Interviewer: What is the target?

Designer: A putative ArsR family transcriptional regulator from Mycobacteriales, possibly just one domain of it. The binder is a nanobody.

Interviewer: Here is the target sequence: MLHAAPTLDEQVDILKALADPVRLDLLRRIAAVDEMACTDLVDESHVSASTVSYHVKTLRTAGLVQVRKEGRNFHYTYRPETARALAAALNSLG

And the starting nanobody: QVQLQESGGGLVQPGGSLRLSCAASGTIIEYNYMGWYRQAPGKERELVASIWDEDFIDYAESVEGRFTISRDNVKNTLYLQMNSLKPEDTAMYYCRDEMTESWGQGTQVTVSS

Predicted complex (target, then binder):
């Protein structure tokens, strides 16, 4: 989704989205499969559906997750390019 | 413990407007995927509109352009603004929290001259 290097504000938003142990665990679970069904994520994460929904919204806003809606069903895909862009930005510090 | 309370239904003439409200407790509307459904006599309950966030709003084809789903996260309330109402919009309208699979009791909308 990023078509240019992330701005400082975008970098901060990605970092904030990653700075929560529950949200990071959810991201790792999403990244471990090609596409994660919302119901499967809720089942394996042991947090409420509302909590999952809230954290995924944060991850999506930061560009870390793409959401596909099919009827009432939500599916999540990890977006590795966002994390790669952040890593490149951090590496440029030194 | 999830409770959804619909209000705002009533009798209205064709072309009129109504605004339905769904006050929620025991759940946080801002976090969730929420929907408005309707059921006319002798018909199955059907989705009218749904919202997850501003980028994921869907409408049934029959109401698109006339109905608007929205929410007030401070009041924890879901809304359905219904404009240009037609007799075929007559139904019991239900609020649903798709994440908890909870339903409200419904509010009747009747469009009749």
């Amino acid at each position: 989704m990023l078509h240019a290097a992330p701005t400082l504000d975008e970098q901060v938003d990605i970092l904030k989205a990653l700075a929560d142990p529950v949200r990071l665990d959810l991201l790792r679970r999403i990244a471990a499969v090609d596409e994660m069904a919302c119901t499967d994520l809720v089942d394996e994460s042991h947090v409420s559906a509302s909590t999952v929904s809230y954290h995924v919204k944060t991850l999506r806003t930061a560009g870390l997750v793409q959401v596909r809606k099919e009827g009432r069903n939500f599916h999540y895909t990890y977006r590795p390019e966002t994390a790669r862009a952040l890593a490149a930005a951090l590496n440029s510090l030194g | 413990q999830v409770q959804l309370q619909e209000s705002g239904g009533g009798l209205v003439q064709p072309g009129g407007s109504l605004r339905l409200s769904c006050a929620a407790s025991g759940t946080i509307i801002e976090y969730n995927y929420m929907g408005w459904y309707r059921q006319a006599p002798g018909k199955e309950r059907e989705l009218v509109a749904s919202i997850w966030d501003e980028d994921f709003i869907d409408y049934a084809e029959s109401v698109e352009g006339r109905f608007t789903i929205s929410r007030d996260n401070v009041k924890n309330t879901l809304y359905l603004q219904m404009n240009s109402l037609k007799p075929e919009d007559t139904a019991m309208y239900y609020c649903r929290d798709e994440m908890t699979e909870s339903w409200g009791q419904g509010t009747q909308v009747t469009v009749s001259s």

Where is the site?

Designer: Numbering sequentially along each chain, it covers the target's helical residues from A49 to R60, strand residues V67, K69 and F74, and loop residues G71 and R72. It mixes positive charges with hydrophobic surfaces. All structures and binding changes here are computational predictions, not measurements.

Interviewer: What happens with Y31I, in the nanobody's CDR1?

Designer: It brings a large predicted loss. The tyrosine lies against the target's S50 and Y54, and its backbone hydrogen-bonds to the target's S53. With isoleucine, the model cannot place the binder reliably. A short, branched side chain probably makes a poor substitute for a flat ring.

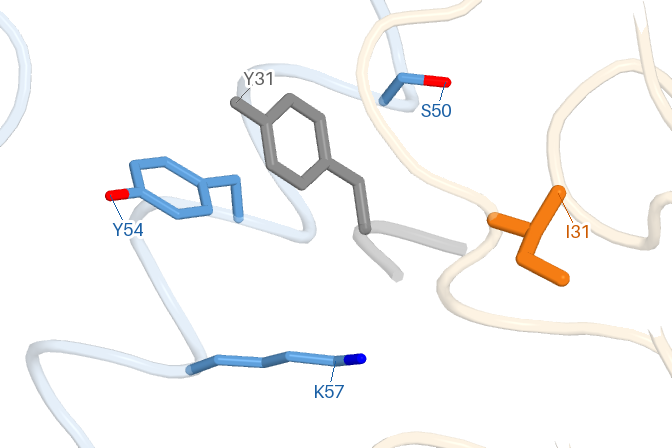
Y31I overlaid on the earlier pose, with the old side chain gray, the new one orange, and target residues S50, Y54 and K57 blue. In every panel, a dashed line is a polar contact in that particular model; the text counts only contacts that most of the models share.

Interviewer: And N32H, next door?

Designer: It comes out behind in the prediction. Histidine keeps asparagine's hydrogen bond to the target's S50 and adds packing there. Elsewhere, binder M99 reaches target S53, while binder D55 stops packing against target R60. These contacts don't clearly explain the loss.

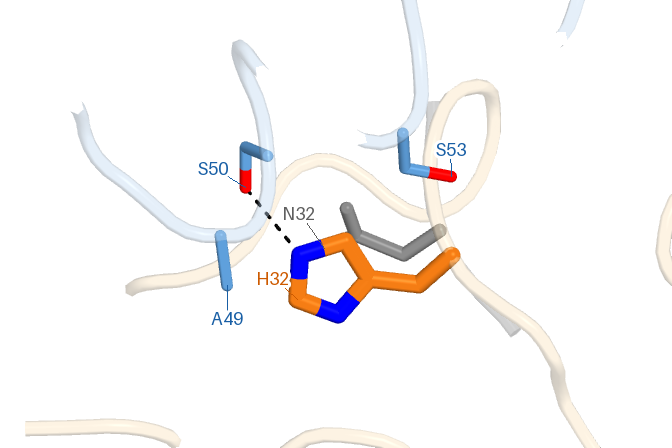
N32H with target residues A49, S50 and S53.

Interviewer: What about D55S, in CDR2?

Designer: That is a predicted loss. The aspartate rests against the target's R60 and forms a salt bridge with it, whereas serine hardly reaches it. Binder M99 gains contact with target S53, but that apparently cannot make up for the missing charge pair.

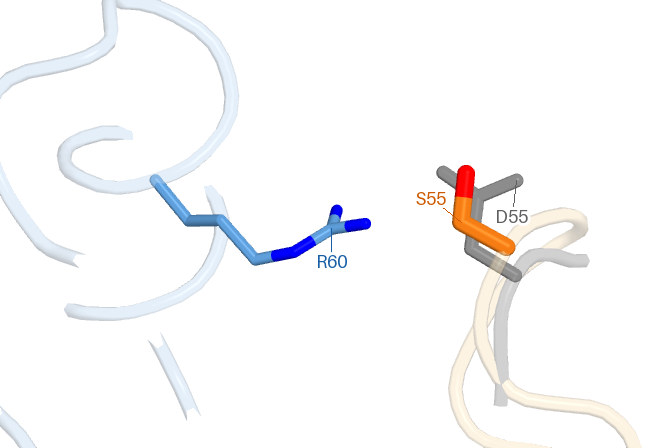
D55S with target residue R60.

Interviewer: How does Y33D fare, in CDR1?

Designer: It comes out ahead in the prediction and becomes the working design. Tyrosine hydrogen-bonds to the target's K69 and lies against K69, R72 and F74. Aspartate keeps the F74 contact and makes a salt bridge with K69, which plausibly suits this positive patch better. The binder's own S50 also gains a hydrogen bond to K69, and its M99 settles against target S53 and F74, though its D55 loses packing on R60.

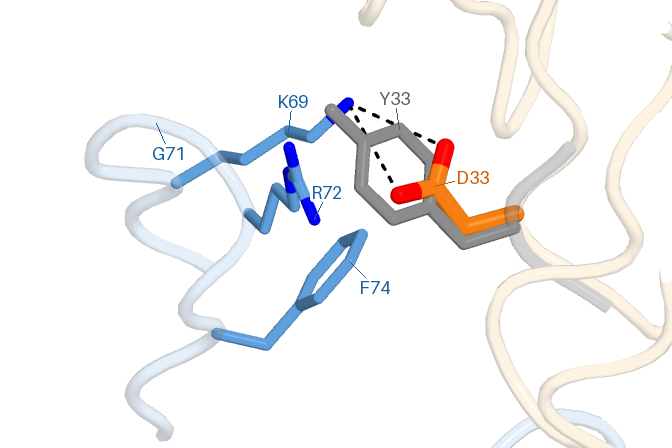
Y33D with target residues K69, G71, R72 and F74.

Interviewer: With D33 in place, what does D53T do in CDR2?

Designer: The predicted loss is large. Aspartate forms a salt bridge with the target's R60, while neutral threonine rests against the target's K57 instead. Packing seems to be no replacement for a negative charge here.

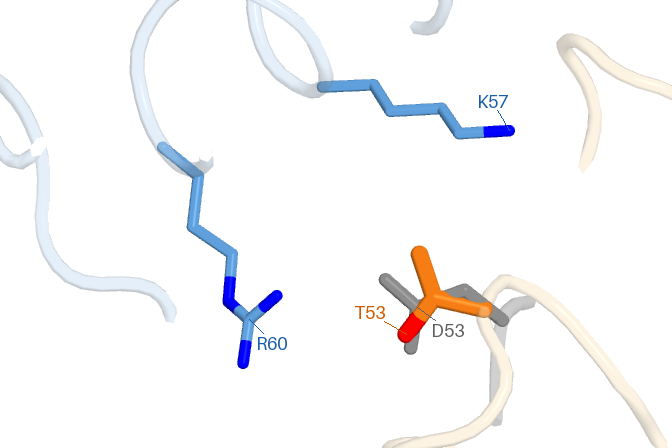
D53T with target residues K57 and R60.

Interviewer: And D58Q, further along CDR2?

Designer: A predicted gain, so Q58 joins D33 in the working design. The salt bridge to the target's K69 gives way to glutamine packing against that lysine. Since binder D33 already pairs with K69, another acid nearby may be unnecessary, though the contacts alone don't establish why glutamine does better.

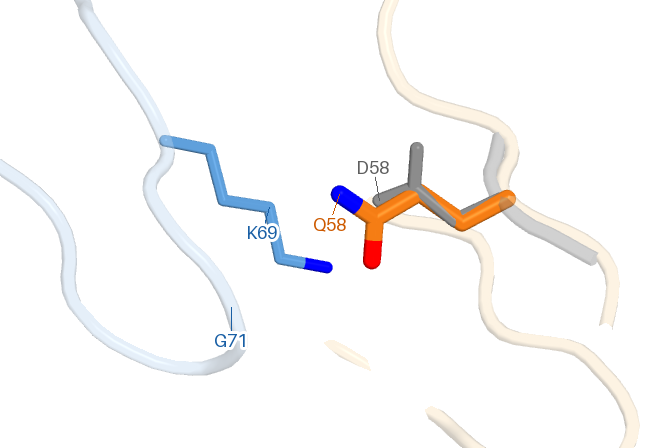
D58Q with target residues K69 and G71.

Interviewer: What does Y31L give?

Designer: It falls far behind in the prediction. Like tyrosine in the working design, leucine touches the target's Y54 and keeps the backbone hydrogen bond to S53. With the same partners, the difference may lie in how well an aromatic ring fits against Y54.

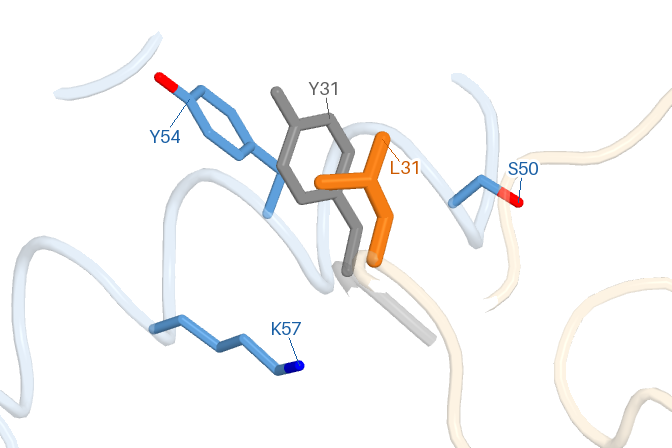
Y31L with target residues S50, Y54 and K57.

Interviewer: And Y31F?

Designer: The prediction is essentially level, and the working design keeps tyrosine. Phenylalanine preserves both the packing on target Y54 and the backbone bond to target S53. It lacks only the hydroxyl, which suggests that the ring is the useful part.

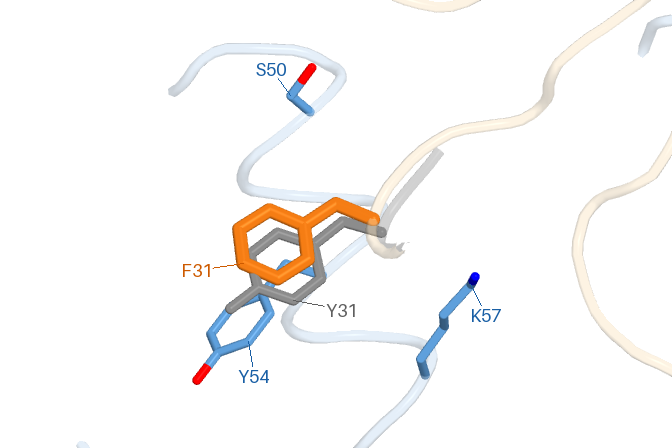
Y31F with target residues S50, Y54 and K57.

Interviewer: How does the trial of D53Y turn out?

Designer: With a large predicted loss. Tyrosine removes the charge that pairs with the target's R60, and no dependable binding arrangement emerges. Bulk might contribute, but the much smaller threonine also does poorly, so lost charge is the simpler reading.

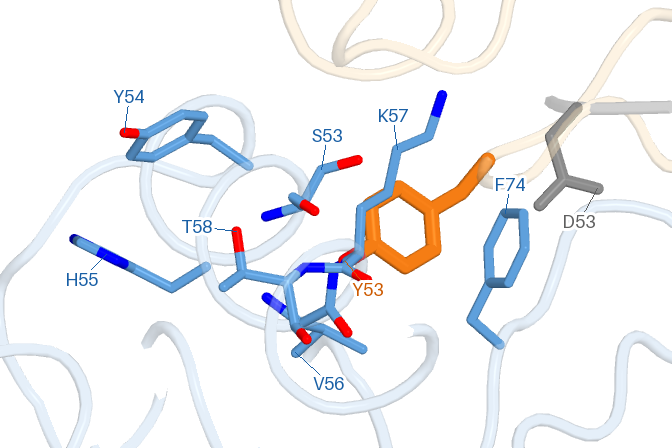
D53Y overlaid on the earlier pose, with target residues including S53, V56, K57 and F74.

Interviewer: What about Y31I now that D33 and Q58 are present?

Designer: Again it comes out far behind in the prediction. The binder's position becomes uncertain, so nothing can be said of what replaces tyrosine's contacts with target S53 and Y54. The improvements elsewhere don't appear to remove the need for a ring.

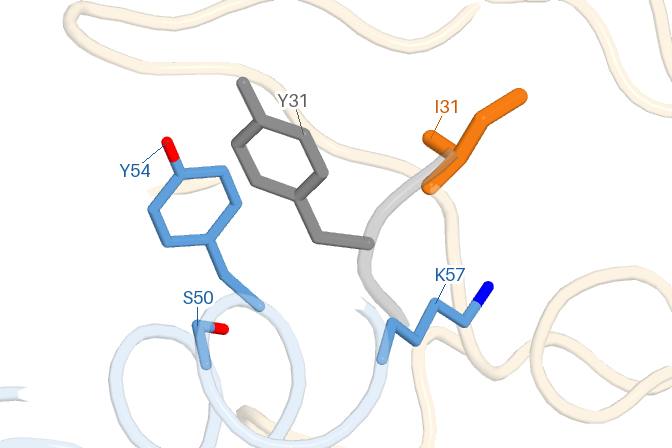
Y31I overlaid on the working design's pose, with target residues S50, Y54 and K57.

Interviewer: What does D33G do?

Designer: It causes a large predicted loss. Glycine has no side chain to pair with the target's K69 or touch F74, and the model finds no convincing complex. It may also loosen CDR1. So the earlier gain from aspartate probably involves more than clearing away tyrosine's bulk.

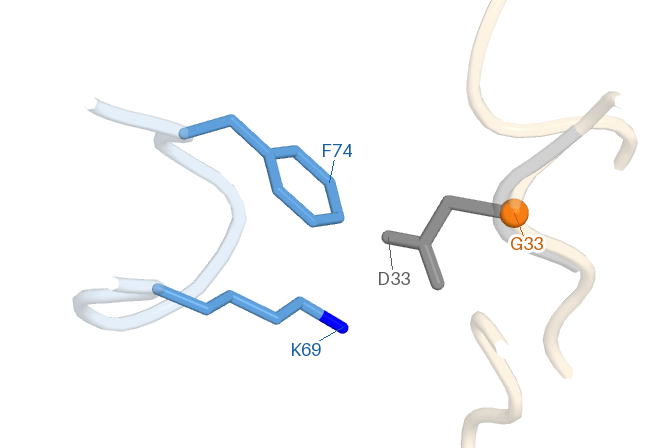
D33G overlaid on the earlier pose, with target residues K69 and F74.

Interviewer: Over in CDR3, what about E98L?

Designer: There is no real predicted change, so E98 stays. Glutamate's salt bridge with the target's R72 is replaced by packing and a backbone hydrogen bond to the same residue. Binder Q58 also picks up a hydrogen bond to the backbone of target G71. The exchanges seem to balance.

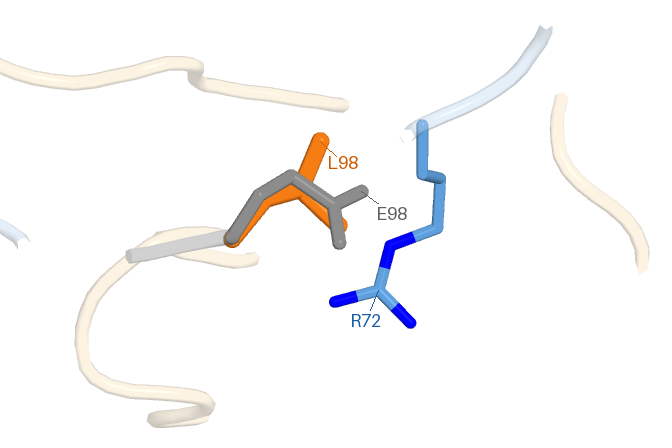
E98L with target residue R72.

Interviewer: And Y31W?

Designer: Tryptophan comes out ahead in the prediction and is carried into the working design. It retains the contact with target Y54 and the backbone bond to S53, and also covers the target's S50, which tyrosine no longer does in this background. Its broader ring system probably spans more of the helix surface.

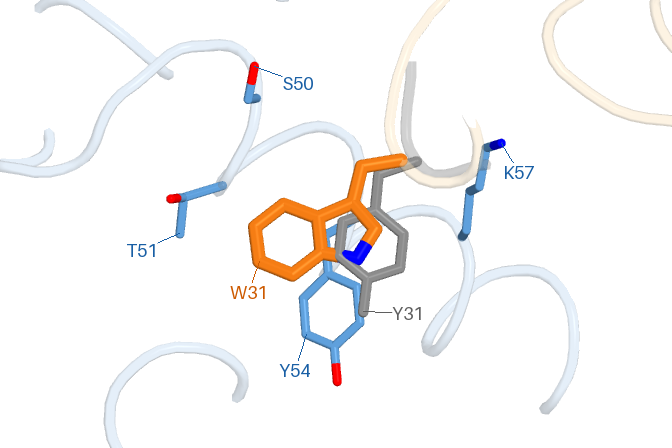
Y31W with target residues S50, T51, Y54 and K57.

Interviewer: From there, what does W31D do?

Designer: It produces a large predicted loss. Aspartate still touches target Y54 and keeps the backbone bond to S53, but gives up the target's S50. Binder M99 loses that serine too, and framework Y37 loses a hydrogen bond to target R72. Although the site is rich in positive charge, this corner seems to want aromatic surface.

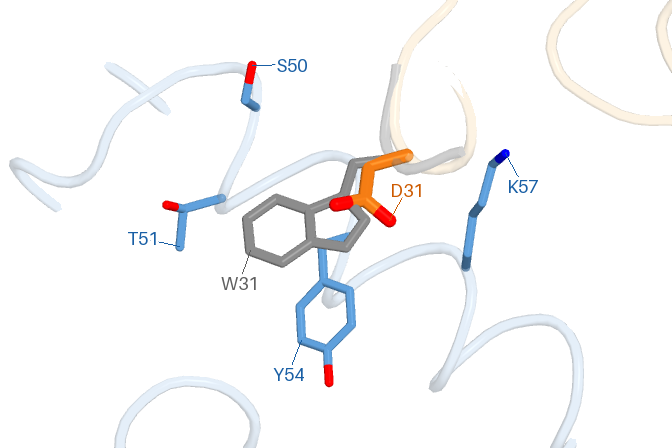
W31D with target residues S50, T51, Y54 and K57.

Interviewer: What about S50R, at the binder's own serine in CDR2?

Designer: That lands far behind in the prediction. Serine hydrogen-bonds to the target's K69. Arginine lies against target R72 and bonds to its backbone, but brings positive charge close to both K69 and R72. The binder's D33 loses its salt bridge, its M99 leaves F74, and its Q58 trades packing on K69 for a hydrogen bond. Repulsion and crowding probably disrupt the patch.

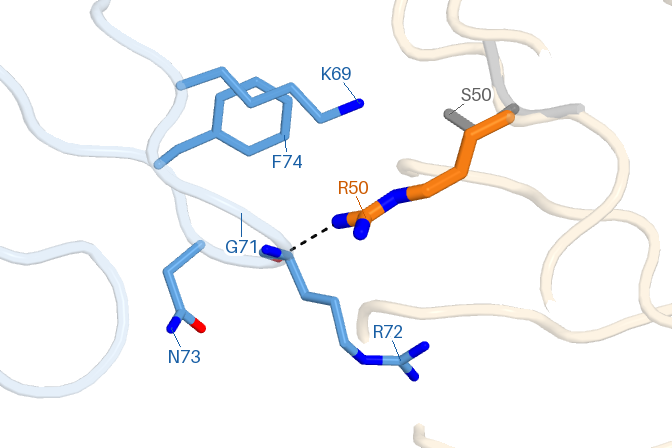
S50R with target residues K69, G71, R72, N73 and F74.

Interviewer: How does D53W compare with the working design?

Designer: It shows a large predicted loss, with no trustworthy placement of the binder. Like threonine and tyrosine, tryptophan cannot form aspartate's salt bridge to the target's R60. Their different sizes point to charge as the likely common cause.

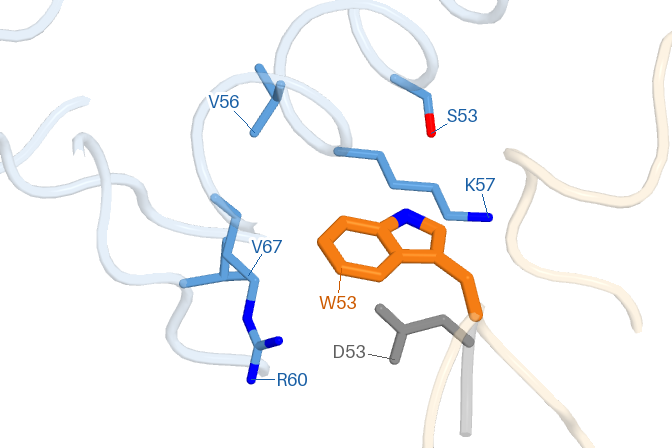
D53W with target residues S53, V56, K57, R60 and V67.

Interviewer: And R96T, in CDR3?

Designer: It comes out about even in the prediction, so R96 remains. Arginine sits near the target's similarly charged R72, while threonine makes no lasting contact with the target. Binder M99 also loses its packing on target S50. Either the repulsion is mild or its relief is offset.

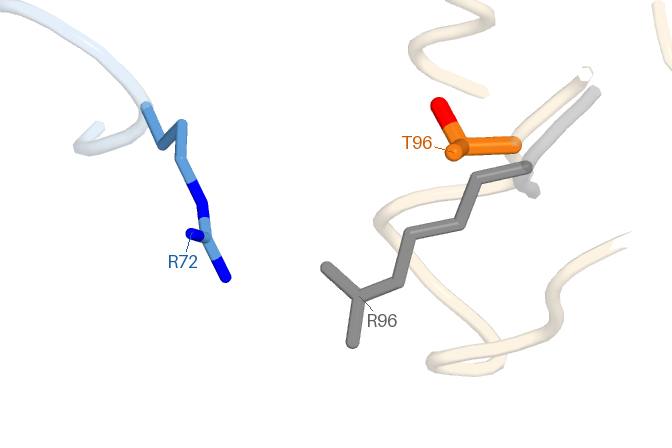
R96T with target residue R72.

Interviewer: What happens with D33K?

Designer: The result is a large predicted loss. Aspartate pairs with the target's K69 and touches F74, whereas lysine leaves the model without a credible arrangement. Reversing the charge presumably turns attraction to K69 into repulsion.

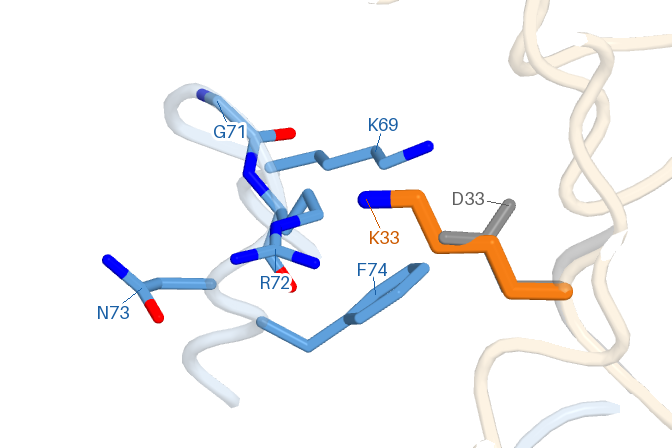
D33K overlaid on the earlier pose, with target residues K69, G71, R72, N73 and F74.

Interviewer: Which design is best overall?

Designer: The one carrying Y31W, Y33D and D58Q. It comes out far ahead of the start in the prediction, with a confidently modelled interface.

Its sequence is: QVQLQESGGGLVQPGGSLRLSCAASGTIIEWNDMGWYRQAPGKERELVASIWDEDFIQYAESVEGRFTISRDNVKNTLYLQMNSLKPEDTAMYYCRDEMTESWGQGTQVTVSS

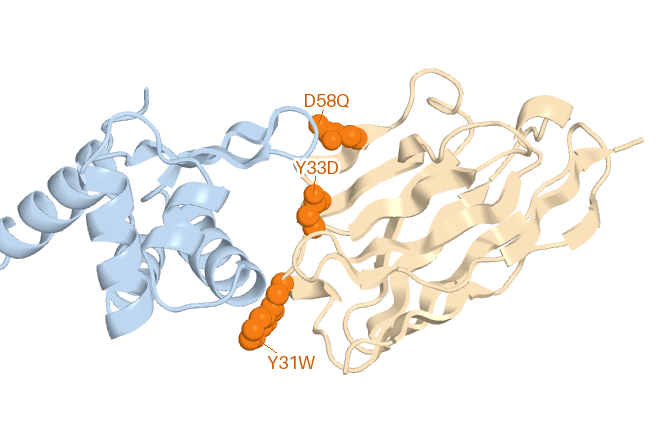
The final complex, with the target pale blue, the binder pale orange and the side chains that differ from the start as orange spheres.

Interviewer: So what does this target want from a binder?

Designer: The predictions favor an aromatic ring at binder position 31, preferably tryptophan, against the target's S50 and Y54. They favor aspartates at 53 and 55 facing R60, and at 33 facing K69, where a small serine at 50 and a neutral glutamine at 58 complete the patch. Asparagine is preferred to histidine at 32.

The binder's W52 and F56 cover the target surface around R60 and V67, and its M99 lies against A49, S50, S53 and F74, though no mutation tests these positions. Positions 96 and 98, near R72, tolerate the neutral replacements tried.

The changes to avoid, by these predictions, are aliphatic or acidic side chains at 31, loss of the acid at 53 or 55, glycine at 33, and positive charge at 33 or 50.